# Substitutions in a minibinder against a Methylococcaceae acetyltransferase

A phenylalanine on a target helix marked the site, which extended over neighbouring prolines and acidic residues. The target was a Methylococcaceae acetyltransferase of the group that includes ribosomal protein N-acetylases, and the binder was a 75-residue helical protein. All structures and effects on binding were computed, not measured.

Target sequence: MQLSEIKTNRTVLRPFSENDAIVSFSWFGDPEVMKFTPNGPDAALEDTVARIAHYQEHHEQHGYAKWIILERDSMKPMGDAGPMYFPECQHFELGYRLLPEYWNKGFATEVASAWVRECFHRLDFKILIAFTHPGNLASIRVLEKVGFKFSHREYLMGMKSMVYQLTSYLSD

Starting binder: SKEEIAEELEKAVKELDEKAVSKLLSELTNGEDLEFFKKYFAYRLKYIKEHPDSEKSKKILENLLRIIKILAKRQ

Predicted structure:
Amino acid sequence: MQLSEIKTNRTVLRPFSENDAIVSFSWFGDPEVMKFTPNGPDAALEDTVARIAHYQEHHEQHGYAKWIILERDSMKPMGDAGPMYFPECQHFELGYRLLPEYWNKGFATEVASAWVRECFHRLDFKILIAFTHPGNLASIRVLEKVGFKFSHREYLMGMKSMVYQLTSYLSD
Amino acid sequence: SKEEIAEELEKAVKELDEKAVSKLLSELTNGEDLEFFKKYFAYRLKYIKEHPDSEKSKKILENLLRIIKILAKRQ
């Protein structure tokens, strides 16, 4: 079934639309938000437009992708979160990003937990992975709170990454 | 003109003048985008004020200036 939104206590997640590009450039172009990504912040609006188009295409093909996070009451954008399939690694990778004003308020754990539930219950994933930079201690704490376990280190796109894994607790 | 407003906004951002930034943003954009950008600029300017001359503050400032140029080109 096609899912069109995920609701949490304080947020709503939905697929990206073309109209999100200018607002989302605020975090995709933000050097602090994008500090630990392999390519760093988007340099121009066109890069963010292409990124959103990629997420839209992935959602159309698979029924999931990175989705925009909105405050539940105000509908103001906060960041993005969701799983992506990486055919080169044959893994489902969960990621999340928030504008800095939303850090350290439990939002990352809230949205990551909601996506884990969707991945295991609706999408029937058996295993999720997450890649994070070793210096990204905040992300590591979120992954541990959500239940991910450290697996190994791996070079990805010229970066050392810590690979975390979460196996579904659901029976076949 | 939007170009003149954008130049004034860039100056206000470099001077860390939050009141001027809020006013000039309202002349460059509107609606829900206005409230989003007001909040974002205010939050990032607060960081720059607390960490003057840091490399992170310089990069944040550069991002704010890029956003101003994007907003100035938009209808």

Binder helices 3 and 4 faced the target. Each mutant was made from, and compared with, the running best, initially the starting binder.

Mutant 1. Y43F+R66M+I67V greatly decreased predicted affinity. Binder Tyr43 had lain against target Pro100 and Glu101 and hydrogen-bonded to the Pro100 backbone, which phenylalanine cannot do. Binder Arg66 and Ile67 had covered target Phe25. The mutant could not be placed reliably, and no single cause stood out.

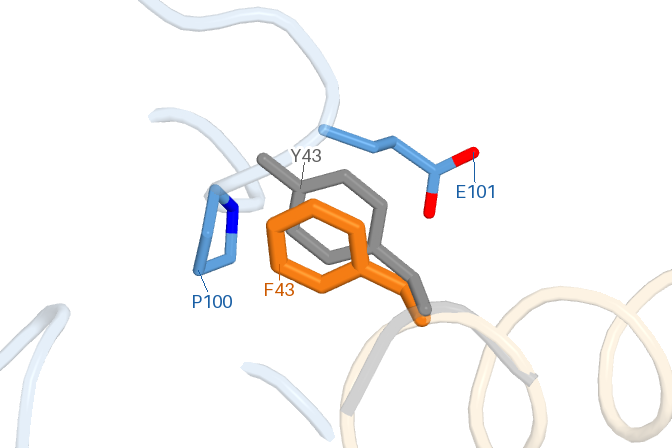
Y43F, overlaid on the earlier pose, near target Pro100 and Glu101 (old side chain gray, new orange, target blue). These views use one predicted model apiece and draw its polar contacts as dashes; the discussion ignores those that don't recur across predictions.

Mutant 2. Y43A alone decreased predicted affinity and left the binding mode uncertain. A methyl group was probably too short to reach target Pro100 and Glu101.

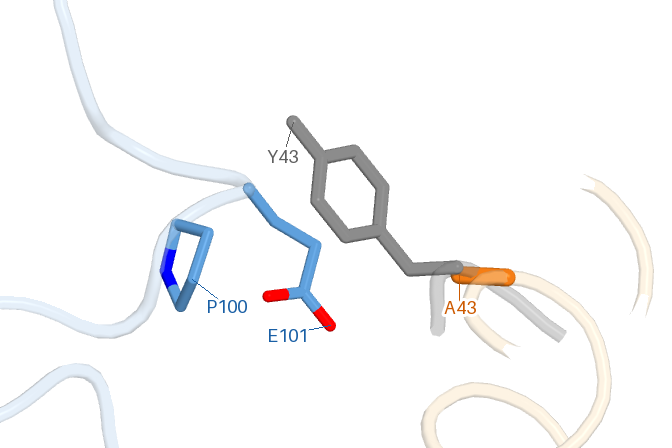
Y43A with target Pro100 and Glu101.

Mutant 3. R44N caused a large decrease in predicted affinity. Binder Arg44, on helix 3, had formed salt bridges with target Asp30 and Glu32 and rested on Pro100. No dependable complex emerged, presumably because asparagine lacked the reach and charge to engage this acidic loop.

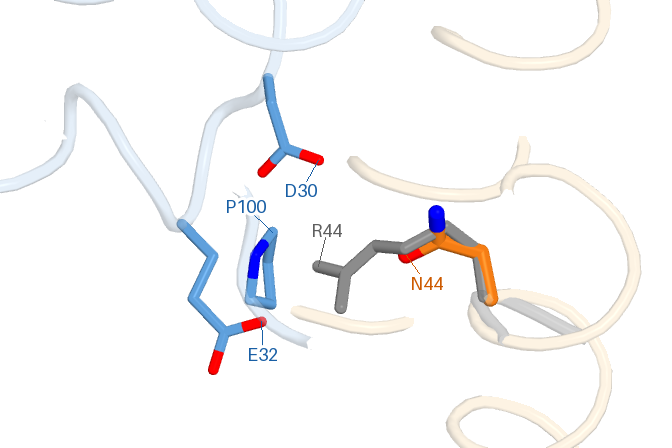
R44N, overlaid on the earlier pose, with target Asp30, Glu32 and Pro100.

Mutant 4. With N63T+I70Y, predicted affinity decreased sharply. On helix 4, Asn63 had touched target Gly29, while Ile70 nestled among target Ile22, Phe25 and Leu45. Tyrosine may have been too bulky for that hydrophobic patch, but the mutant's position was unresolved and threonine could also have contributed.

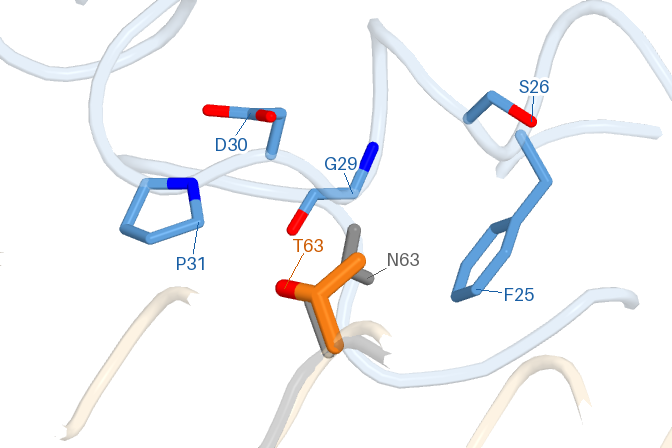
N63T, overlaid on the earlier pose, with target Phe25, Ser26 and Gly29 to Pro31.

Mutant 5. K39I+R44L+R66W also decreased predicted affinity greatly, leaving no trustworthy pose. Hydrophobic residues ended the salt bridges from binder Lys39 to target Glu71 and Glu101 and from binder Arg44 to the acidic loop, while tryptophan added bulk beside target Phe25. Given mutant 3, losing Arg44 may have sufficed.

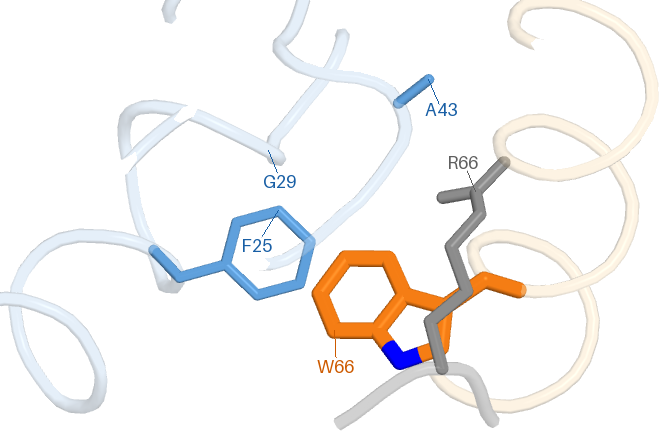
R66W with target Phe25, Gly29 and Ala43.

Mutant 6. Y43H+I70L+L71M decreased predicted affinity. It shortened the binder side chain facing target Pro100, altered the branching of the one in the hydrophobic patch, and replaced a leucine that had only grazed target Ile22. The modelled arrangement was too uncertain to separate these effects.

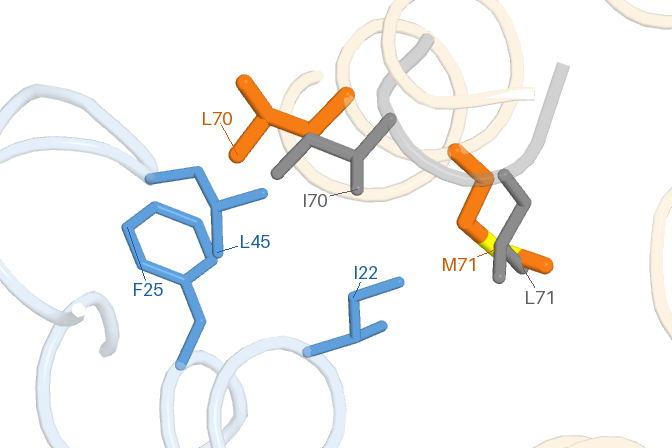
I70L and L71M with target Ile22, Phe25 and Leu45.

Mutant 7. F36M+Y47R gave a steep decrease in predicted affinity. Binder Phe36 had sat against target Val23, Ser26, Pro77 and Leu99, whereas binder Tyr47 had merely brushed target Glu32. Arginine near that glutamate might seem favorable, but no convincing complex formed and the old contacts did not explain why.

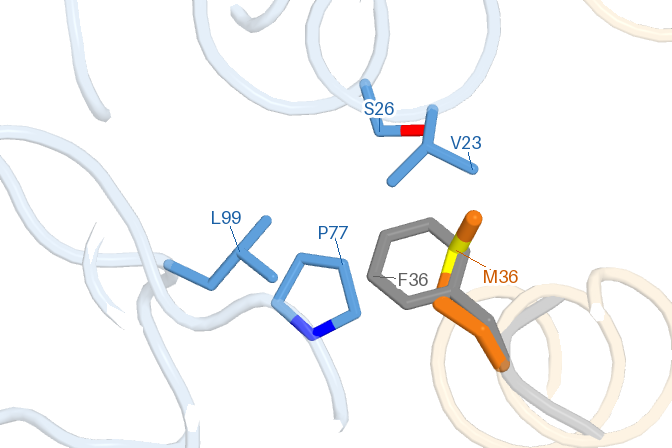
F36M, overlaid on the earlier pose, with target Val23, Ser26, Pro77 and Leu99.

Mutant 8. E35D+I67V left predicted affinity about unchanged and was not kept. Binder position 35 stayed marginal to target Lys76, and the smaller Val67 held target Phe25 while releasing Ser26. Binder Arg44 exchanged target Glu32 for Glu101, and the hydrogen bonds from binder Tyr40 to target Asp30 and binder Tyr43 to target Pro100 disappeared. I67V alone therefore seemed unlikely to explain mutant 1.

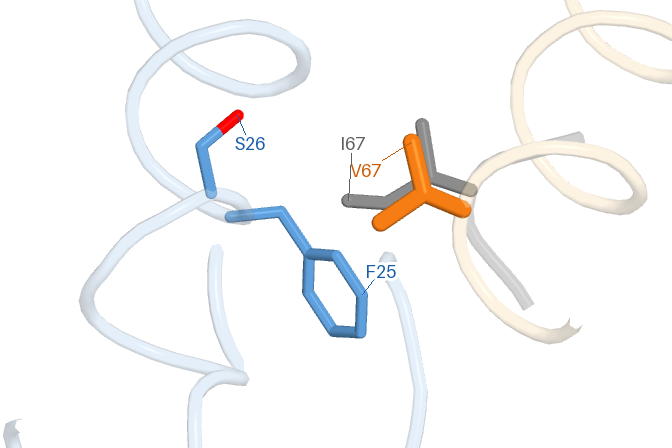
I67V with target Phe25 and Ser26.

Mutant 9. Y40K+N63W+R74W greatly decreased predicted affinity, and the binder found no settled position. Binder Tyr40 had hydrogen-bonded to target Asp30 and the Ser26 backbone and leaned on Leu99. Its replacement came with bulky tryptophans at positions facing target Gly29 and Ile22, so crowding was another possible cause.

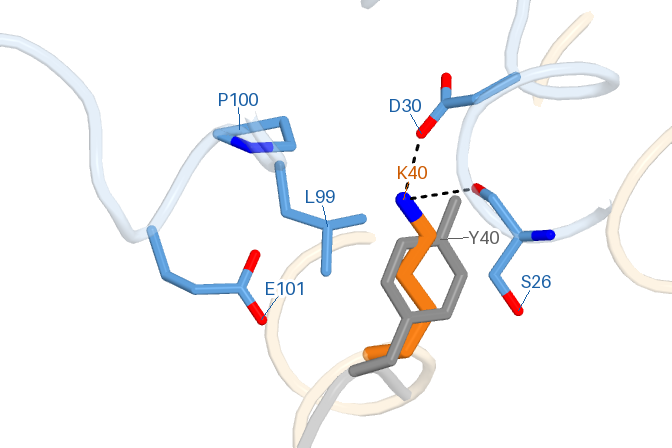
Y40K with target Ser26, Asp30 and Leu99 to Glu101.

Mutant 10. N63H greatly increased predicted affinity and became the running best. Where asparagine had only touched target Gly29, histidine hydrogen-bonded to the backbone of Phe25, Ser26 and Gly29 and lay against these residues and Asp30. Its compact polar ring apparently suited the exposed backbone at the end of the target helix. The gain came despite binder Tyr43 losing its hydrogen bond and binder Arg66 leaving target Phe25.

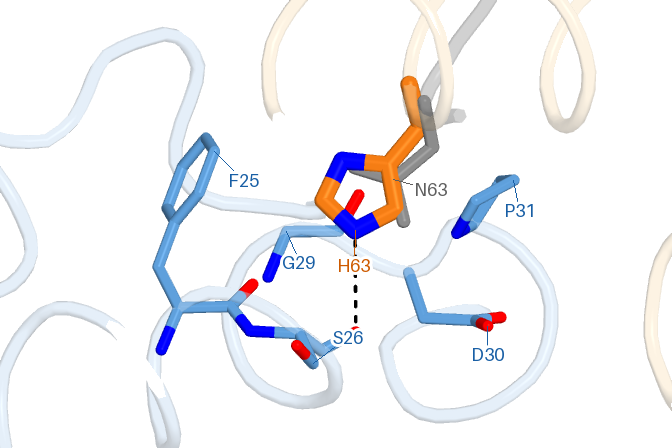
N63H with target Phe25, Ser26 and Gly29 to Pro31.

Mutant 11. F36Y+K56N+H63I decreased predicted affinity steeply, with no credible pose. Isoleucine could not reproduce the hydrogen bonds of binder His63, a likely cause. However, the mutant also lost the salt bridge from binder Lys56 to target Glu32 and added a hydroxyl at a largely nonpolar contact.

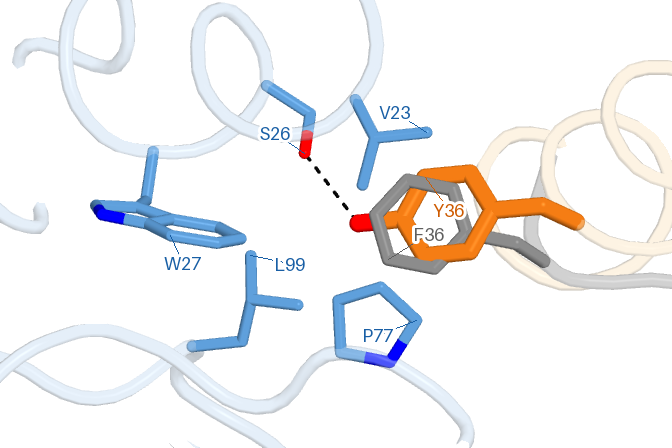
F36Y with target Val23, Ser26, Trp27, Pro77 and Leu99.

Mutant 12. For D33R+K56M, the decrease in predicted affinity was large. Binder Asp33 had scarcely reached target Val23, and binder Lys56 had paired with target Glu32 while lying near the like-charged target Lys35. The complex was poorly defined, leaving the effects of charge reversal and salt-bridge loss unseparated.

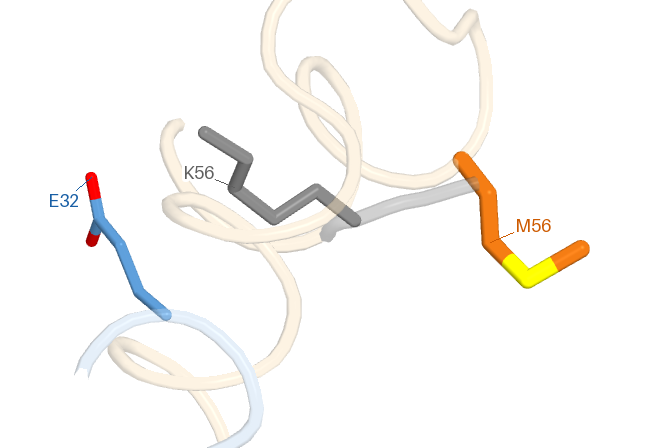
K56M, overlaid on the earlier pose, with target Glu32.

Mutant 13. Y43H+I70V greatly decreased predicted affinity. Binder His43 kept target Glu101 but lost Pro100, while binder Val70 still met target Ile22, Phe25 and Leu45. Binder Lys39 lost its salt bridge to target Glu71, and binder Arg44 switched from target Glu32 to Glu101. Poorer cover of Pro100 or looser filling of the hydrophobic patch could have been responsible.

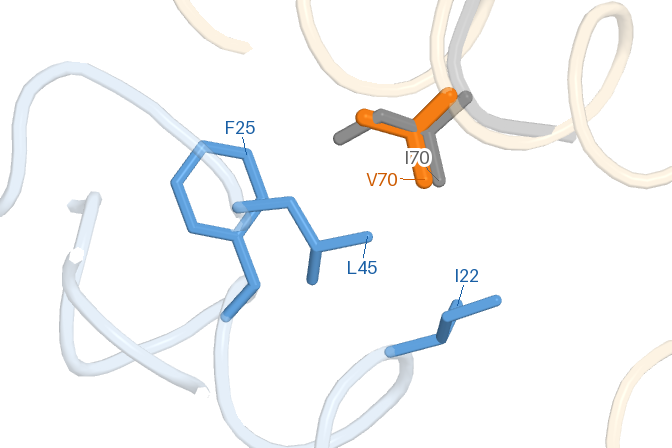
I70V with target Ile22, Phe25 and Leu45.

Mutant 14. K39G+K56M increased predicted affinity, and both substitutions were carried forward. Glycine gave up binder Lys39's bonds to target Glu71 and Tyr102. Binder Met56 lay across target Pro31 and Glu32, trading a salt bridge for nonpolar contact and removing a positive charge near target Lys35. That trade may have helped, although neither substitution was isolated. In hindsight, D33R became the likelier liability in mutant 12.

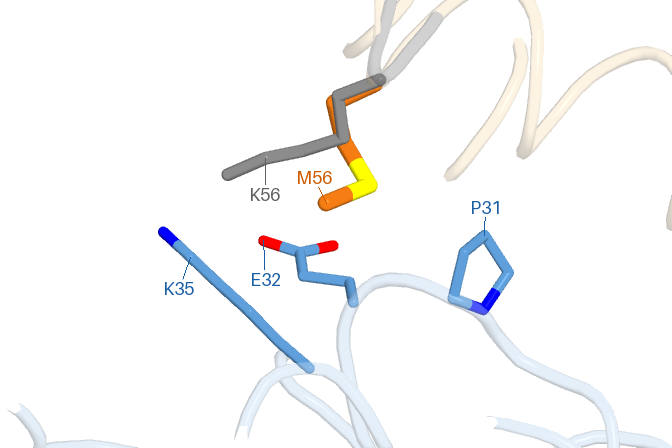
K56M with target Pro31, Glu32 and Lys35.

Mutant 15. After Y40T+K59A, predicted affinity was essentially the same, and the running best stayed. Binder Thr40 lost the tyrosine's hydrogen bonds and only skimmed target Leu99 and Glu101, while binder Ala59 still met target Pro31. Binder Arg44 regained target Glu32 and Pro100 in place of Glu101, perhaps compensating.

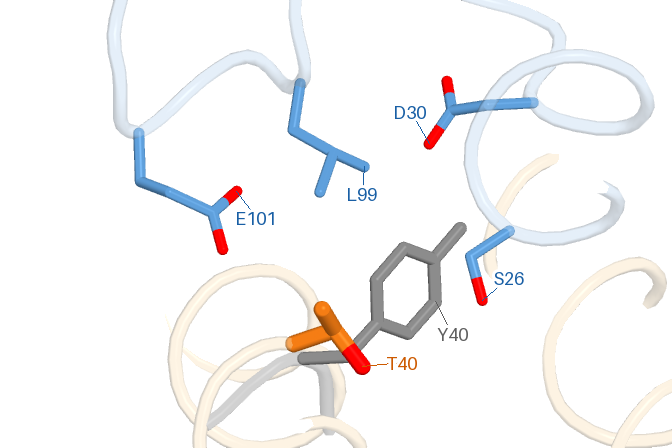
Y40T with target Ser26, Asp30, Leu99 and Glu101.

Mutant 16. E32I+F36V+Y43Q increased predicted affinity and became the running best. Binder position 32, previously without a steady partner, now lightly touched target Ser74 to Pro77. Binder Val36 kept target Val23 and Pro77 and gained Lys76, but left Ser26 and Leu99. Binder Gln43 still covered target Pro100 and Glu101, showing that a ring was unnecessary there. Binder Arg44 again engaged target Glu32 and Pro100. The gain could not be assigned to one substitution.

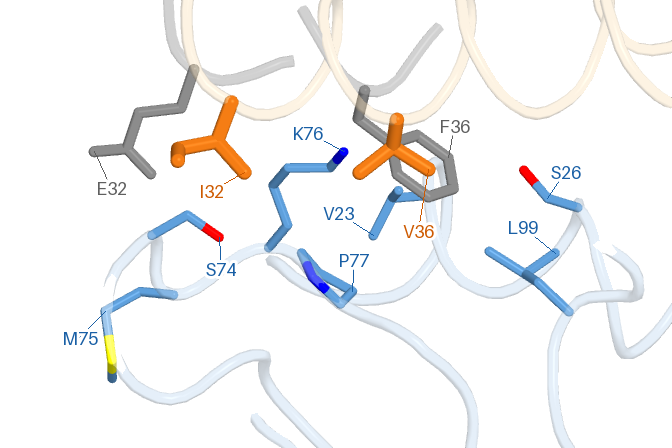
F36V and E32I with target Val23, Ser26, Ser74 to Pro77 and Leu99.

Mutant 17. V36I+H63Y greatly decreased predicted affinity. Binder Ile36 kept valine's partners. Binder Tyr63 touched more of the target but lost the hydrogen bond to the Gly29 backbone. Binder Tyr40 also lost its bond to target Ser26, and binder Ile67 left target Phe25. The larger ring may have pushed its neighbours away, though V36I could have contributed.

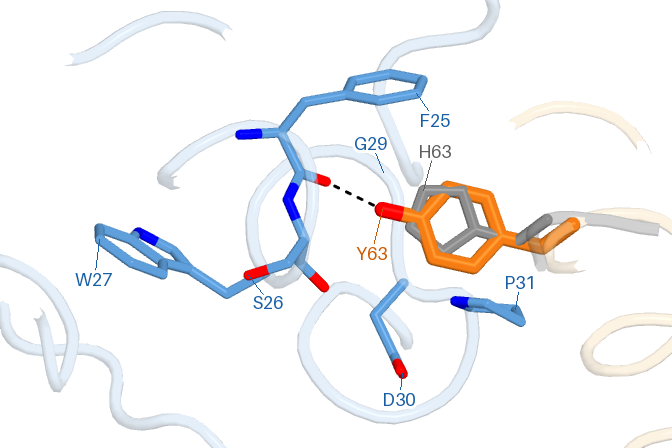
H63Y with target Phe25 to Trp27 and Gly29 to Pro31.

The best design overall was mutant 16, carrying E32I+F36V+K39G+Y43Q+K56M+N63H. Its modelled interface was well defined, and its predicted affinity was far above that of the starting binder.

Final binder: SKEEIAEELEKAVKELDEKAVSKLLSELTNGIDLEVFKGYFAQRLKYIKEHPDSEMSKKILEHLLRIIKILAKRQ

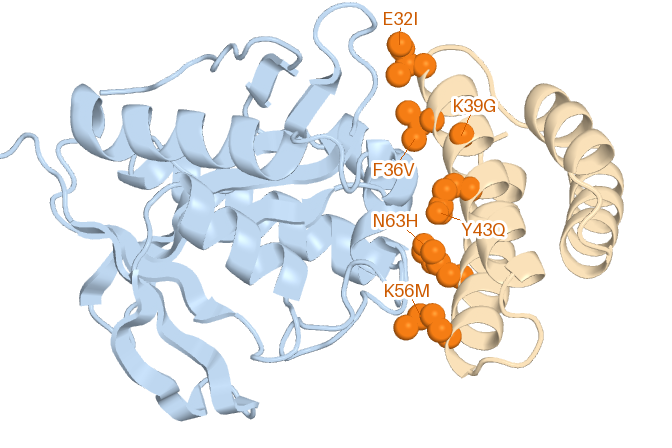
The final complex, with the target pale blue, the binder pale orange and substituted side chains as orange spheres.

The predictions most clearly favored histidine at binder position 63, bonding to the target backbone at Phe25, Ser26 and Gly29, and arginine at 44, pairing with the acidic residues around Asp30. Position 43 appeared to need enough length to cover target Pro100 and Glu101, as tyrosine and glutamine did.

Nonpolar binder residues supplied most of the remaining interface: Val36 and Phe37 around target Val23, Met56 and Ile60 on target Pro31, Ile67 on target Phe25, and Ile70 among target Ile22, Phe25 and Leu45. Binder Tyr40 and Lys59 made contacts but could be shortened together, and the salt bridges from positions 39 and 56 were dispensable as a pair.

The predictions disfavored removing the charge at binder position 44 or shrinking 43 to alanine. Histidine at 43, arginine at 33, and any replacement of His63 or Ile70 also appeared best avoided, although these were tested only alongside other substitutions.